# Shaping a minibinder against a bacterial thioesterase domain

The surface covered by this binder ran from a group of helices and loops rich in aromatic side chains to neighbouring strands bearing valine and leucine. It belonged to a thioesterase domain-containing protein from Alphaproteobacteria, and the 63-residue binder laid two helices across it.

Target sequence: MNFKESNLNKDQLTQFLRAIPYVQYLEINVYEISLDCVILKTNLEKWRLDFDQRMYINYGFIYGIVDTVAYLAILNRLRAYRPAVTLSLKIDHFTSDFSVNDLYFKAECIKIKKQYAYSYITVYQLNKKAIANANATFLFKNR

Starting binder: MDLKEVMKEYKELFKEKLELVEELMEESDDEEIREELEKAIENLKKRYEFFIEFIKELFKKNS

Structure prediction before any mutation:
Amino acid sequence: MNFKESNLNKDQLTQFLRAIPYVQYLEINVYEISLDCVILKTNLEKWRLDFDQRMYINYGFIYGIVDTVAYLAILNRLRAYRPAVTLSLKIDHFTSDFSVNDLYFKAECIKIKKQYAYSYITVYQLNKKAIANANATFLFKNR
Amino acid sequence: MDLKEVMKEYKELFKEKLELVEELMEESDDEEIREELEKAIENLKKRYEFFIEFIKELFKKNS
Repeated sequence: MNFKESNLNKDQLTQFLRAIPYVQYLEINVYEISLDCVILKTNLEKWRLDFDQRMYINYGFIYGIVDTVAYLAILNRLRAYRPAVTLSLKIDHFTSDFSVNDLYFKAECIKIKKQYAYSYITVYQLNKKAIANANATFLFKNR
Repeated sequence: MDLKEVMKEYKELFKEKLELVEELMEESDDEEIREELEKAIENLKKRYEFFIEFIKELFKKNS
């Protein structure tokens, strides 16, 4: 999807999210966009896998959303589209004890310095402790 | 959109991301940045594989 290169707003960030192929199918929605923060929300029932009487979440699902929301937080901070690649994405999983209710993915842009950008992400459910956190580093394209 | 279309579109997105990393590698004269980008390619491939596996599992669930 092509953004307007300047003056990126909340509606354009939402359109960027909706252009990602799995977002509509997985019903991933914007919950909040604020100064340095983007929160996405998705209903776990759509992604849950059940093996041997236990609920299971595929890591690919988690990584994909974390990568996406981390980048959205950076674009939100810039208020402009700037192409970048993910250099690293480190996720620490605290627990596999979660409910079938919504998952929230909160990303904060921590720092933008020259060609690099950094986001911190937490994955959580309401009324539960944090499920995971992550740190993401991006490298911007020069031009 | 169904899961088959999601998988197809995701493969195209993966190719676009890979091309961007390769462009950045060609632009960089810094060996340390090139090493970071080589790791980024490996991680991008792993993330793609995990997501494709997830989609295949969803196919099984919905079958």

All structures were computed, and every verdict on binding came from rating a modelled interface, not from measurement. Each variant was built on the running best and compared with it. Mutations always refer to the binder.

## 1. E9G

Binder E9, in the first helix, rested against target P21. Replacing it with glycine left predicted affinity about the same. G9 only grazed the proline, but binder L13 now packed there, perhaps making up the loss. The starting design remained the running best.

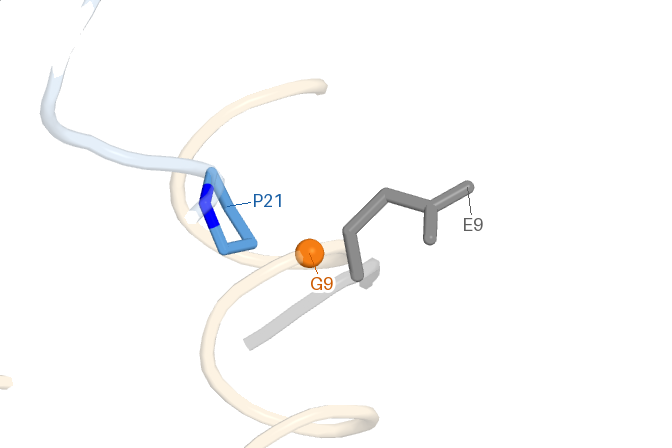
E9G beside target P21, with the old side chain in gray, the new residue in orange and target residues in blue. Only one of the repeated predictions is pictured each time, with dashes for its possible hydrogen bonds; the discussion ignores those that don't recur across predictions.

## 2. K61D

Near the end of the second helix, binder K61 hydrogen-bonded to the backbone of target R48 and lay against L49. With aspartate, predicted binding was far weaker, and no reliable pose emerged. A short, negative side chain probably could replace neither lysine's reach nor its hydrogen-bond donor.

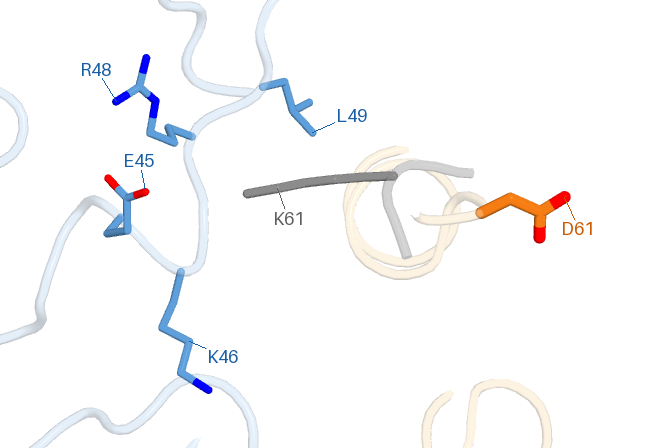
K61D laid onto the earlier design's pose, near target E45, K46, R48 and L49.

## 3. L3M + F54Y

Binder L3 had no consistent target contact, while F54 sat among target L26, W47, N58 and F61. This variant was less likely to bind, by the model. M3 stayed uninvolved. Y54 hydrogen-bonded to the backbone of target W47 and reached L49 and I57, but left L26. The hydroxyl may have pulled the ring from a better hydrophobic seat, though the mutations were not tested separately.

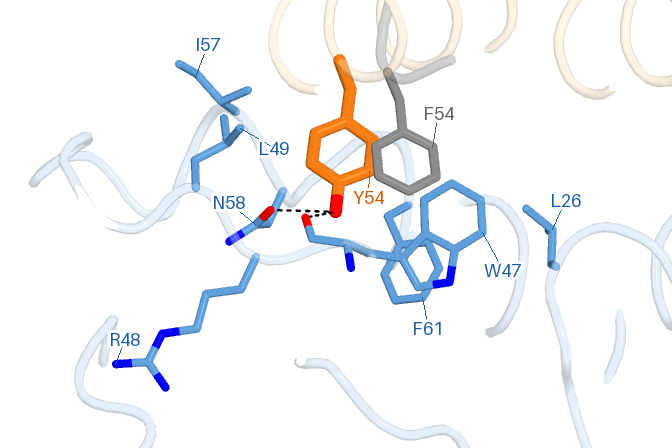
F54Y among target L26, W47, L49, I57, N58 and F61.

## 4. Y10S + F54Y

Here the same change to the ring beside target L26 and W47 accompanied the replacement of binder Y10, which packed against target Y22. Predicted affinity was lower. S10 scarcely reached Y22, Y54 again gained the backbone bond and lost L26, and binder A40 left target L87. Lost packing at either mutated site could have been responsible.

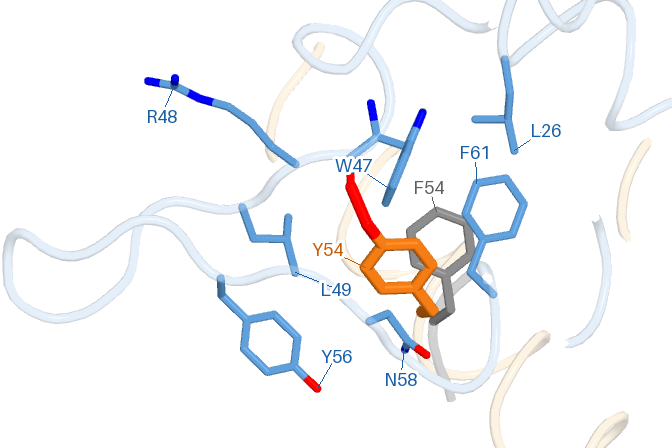
F54Y with target L26, W47, L49, N58 and F61.

## 5. L3S + L24N

Binder L3 had no regular partner, whereas L24 lay against target V85 and K141. The pair made predicted binding much weaker, and the model could not place the binder with confidence. Polar asparagine on a hydrophobic patch was the likelier cause, although L3S could not be excluded.

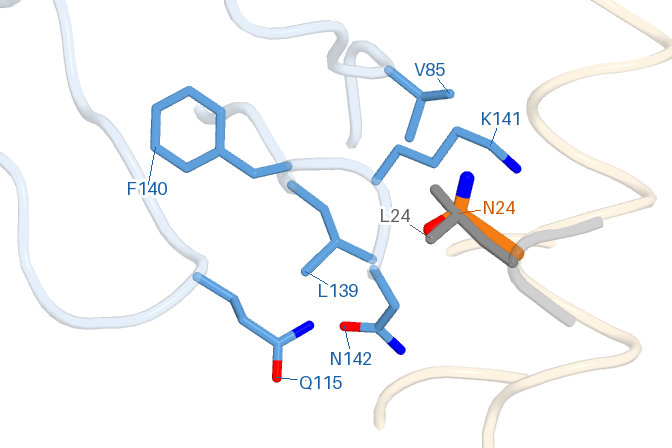
L24N near target V85, L139 and K141.

## 6. L37F + E57L

In the second helix, binder L37 contacted target L87 and L139, and E57 leaned on target L49. By the model, this variant was far less likely to bind. With no dependable pose, any explanation was tentative: phenylalanine may have crowded the strands, or leucine may have suited position 57 poorly.

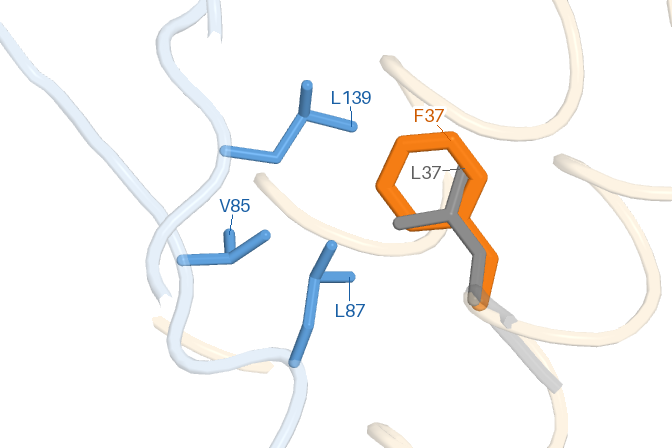
L37F beside target V85, L87 and L139.

## 7. E57T

This variant changed only binder E57, the neighbour of target L49. Predicted affinity fell. Threonine still touched L49, so the contacts did not explain the result, though its branching close to the backbone is generally unfavorable in helices.

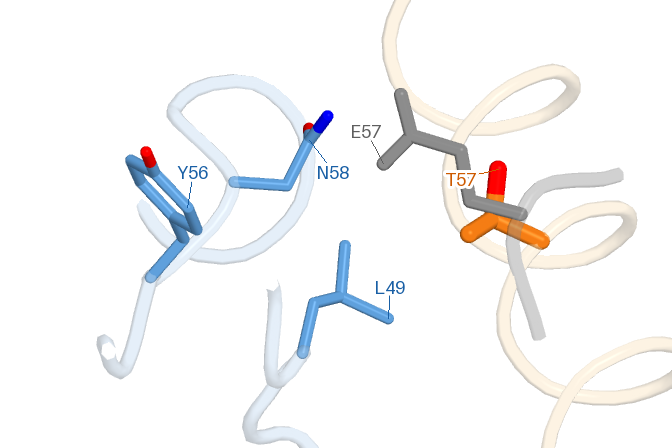
E57T near target L49, Y56 and N58.

## 8. L20K

Binder L20 packed against target A84, V85 and K141. Lysine in its place gave weaker predicted binding. K20 merely brushed V85 and K141, suggesting that, in this setting, it gave up useful packing while bringing a positive charge near the target's lysine.

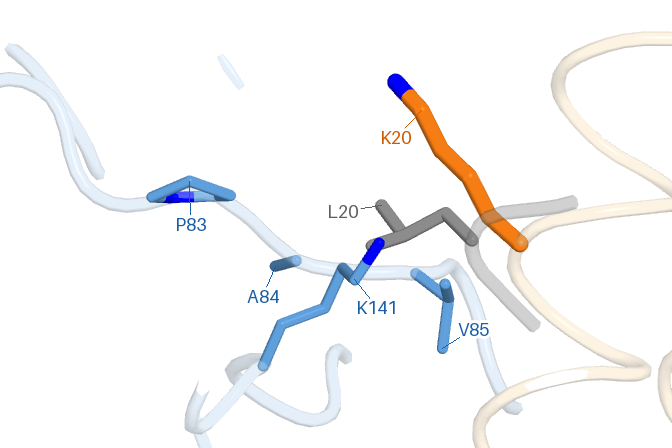
L20K with target P83, A84, V85 and K141.

## 9. L24M

One helical turn along, binder L24 touched target V85 and K141. Predicted affinity rose with methionine, and this variant became the running best. M24 kept both partners and added L139, probably because its longer, flexible chain reached farther across the strands. Binder E27 also formed a salt bridge with target K141, and binder L13 packed on target P21.

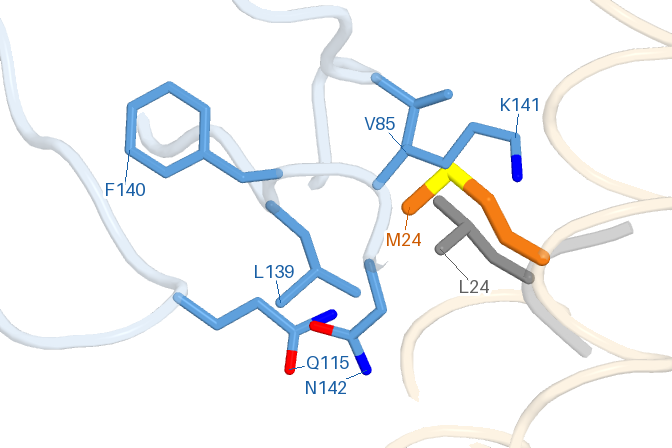
L24M beside target V85, L139 and K141.

## 10. K17G + F54W

Binder K17 formed a salt bridge with target D67, and F54 occupied the site around target W47. Predicted binding became far weaker. G17 had no lasting contact, and W54 retained only target L26 and F61. The lost charge pair, glycine's flexibility and an oversized ring were all plausible causes.

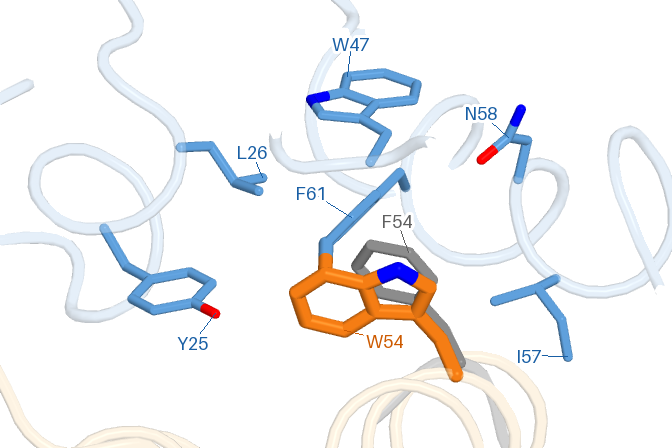
F54W among target L26, W47, N58 and F61.

## 11. E9G + V21Y

Binder E9 lay on target P21, and binder V21 on target V85. The double mutant was more likely to bind, by the model, and became the running best. G9 hardly touched the proline, while Y21 packed against target V85 and T86 and hydrogen-bonded to the T86 backbone. Binder F51 also gained contact with target F61. Since E9G alone had been neutral in the starting design, tyrosine's added reach and hydroxyl probably supplied the gain.

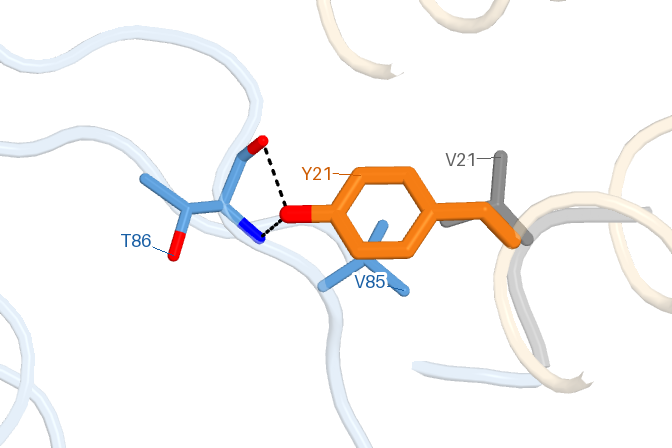
V21Y beside target V85 and T86.

## 12. E23P + F54M

Binder E23 only skimmed target K141, while F54 nestled among target L26, W47, L49, N58 and F61. Predicted affinity dropped sharply. The pose shifted: P23 had no stable partner, M54 touched only target Y56, binder V6 and Y10 left target Y22, and binder E57 left target L49. Proline may have distorted the first helix, and methionine may have failed to replace the ring.

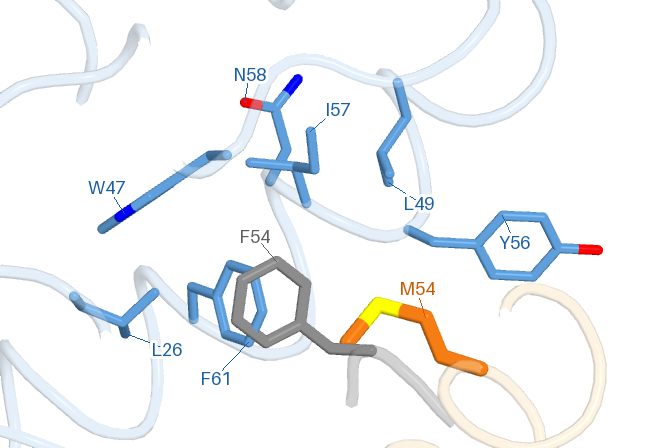
F54M with target L26, W47, L49, Y56, N58 and F61.

## 13. L20M + F50H

Binder L20 contacted target V85 and K141, and F50 lay loosely beside target N58 and G60. Together the mutations weakened predicted binding. M20 packed on target P83 and V85, H50 only grazed N58, and the bridge from binder E27 to target K141 disappeared. Reduced contact with K141 or a more polar position 50 might have accounted for the decline.

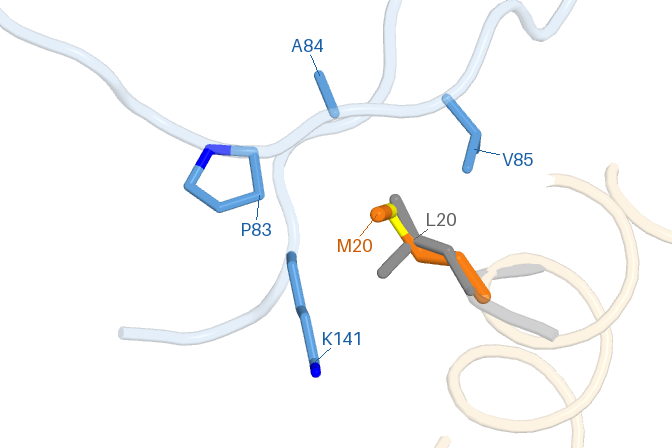
L20M near target P83, V85 and K141.

## 14. L20K + F50L

The same binder residues were changed again, L20 on target V85 and K141, and F50 at the fringe of target N58 and G60. Predicted affinity was higher, making this the running best. K20 packed on V85, and L50 lightly touched target N58, G60 and Y63. These contacts offered no clear explanation. L20K alone had lowered predicted affinity earlier, so either F50L outweighed it or the mutations adopted since then had changed its effect.

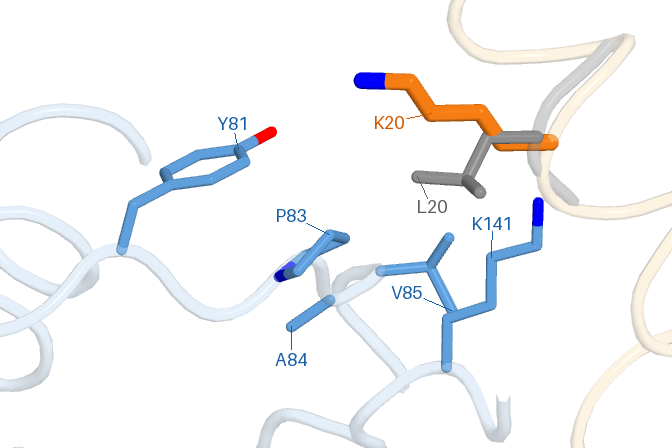
L20K with target Y81, P83, V85 and K141.

## 15. L3I + L13M

Binder L3 now rested on target Y25, and L13 just reached target I20 and P21. The model rated this variant much less likely to bind. I3 kept Y25, and M13 packed on both loop residues. Farther away, binder F54 gained target I57 and binder E57 formed a salt bridge with target R54, but binder F51 lost target G64 and F54 lost target N58. The second helix may have been unseated, though the contacts did not clearly account for so large a drop.

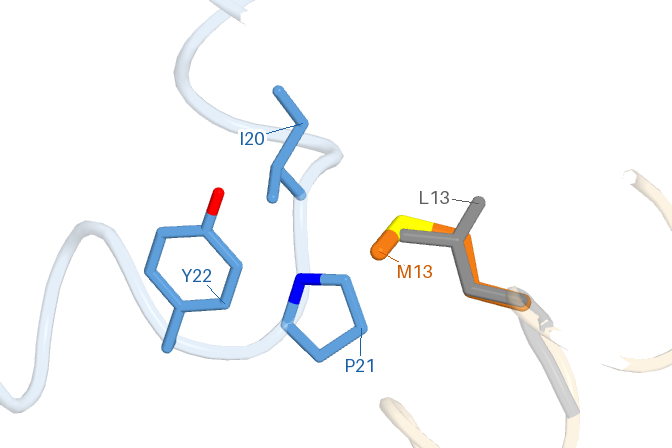
L13M beside target I20, P21 and Y22.

## 16. I33T + L58I

Binder I33 lay at the margin of target Q115, Y116 and L139, and L58 packed against target W47. Predicted binding was far weaker. T33 remained marginal, while I58 touched target Y25, W47 and L49. Binder F51 traded target G64 for L26, and binder E36 lost its hydrogen bond to target Y116. Extra local contacts may have come at the expense of the second helix's overall fit.

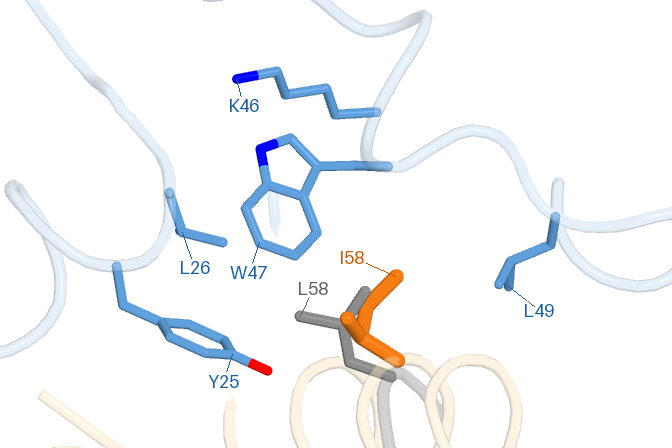
L58I among target Y25, W47 and L49.

## The final design

Variant 14 was the overall best, carrying E9G + L20K + V21Y + L24M + F50L. Its modelled interface was confident, and its predicted affinity was far higher than that of the starting design.

Final binder: MDLKEVMKGYKELFKEKLEKYEEMMEESDDEEIREELEKAIENLKKRYELFIEFIKELFKKNS

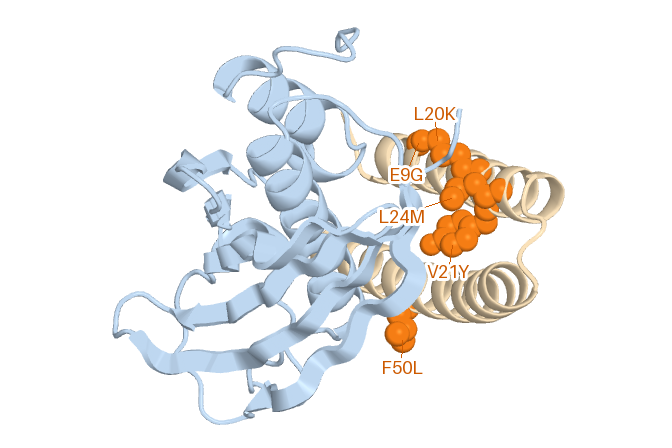
The final complex, with the target in pale blue, the binder in pale orange and side chains that differ from the start as orange spheres.

## What this target wants

On the target's strands, the predictions favored hydrophobic side chains with reach: methionine at binder position 24, spanning target V85, L139 and K141, and probably tyrosine at 21, bonded to the backbone of target T86. Binder L37 and A40 covered target L87.

Across the aromatic region, they favored keeping binder F54 against target L26, W47 and F61, supported by binder F51 and L58, with Y10 on target Y22. Every variant replacing F54 had lower predicted affinity, although each carried a second mutation.

Among polar residues, the predictions favored lysine over aspartate at binder position 61, and glutamate over threonine at 57. The final design also retained the links from binder K17 to target D67 and from binder E36 to target Y116. Position 9 tolerated glycine, while lysine at 20 succeeded only in combination.

With less certainty, since these changes came in pairs, the predictions argued against asparagine at binder position 24, a bulky ring at 37, glycine at 17 and proline at 23. Added contacts alone did not ensure stronger predicted binding, especially when established ones were lost.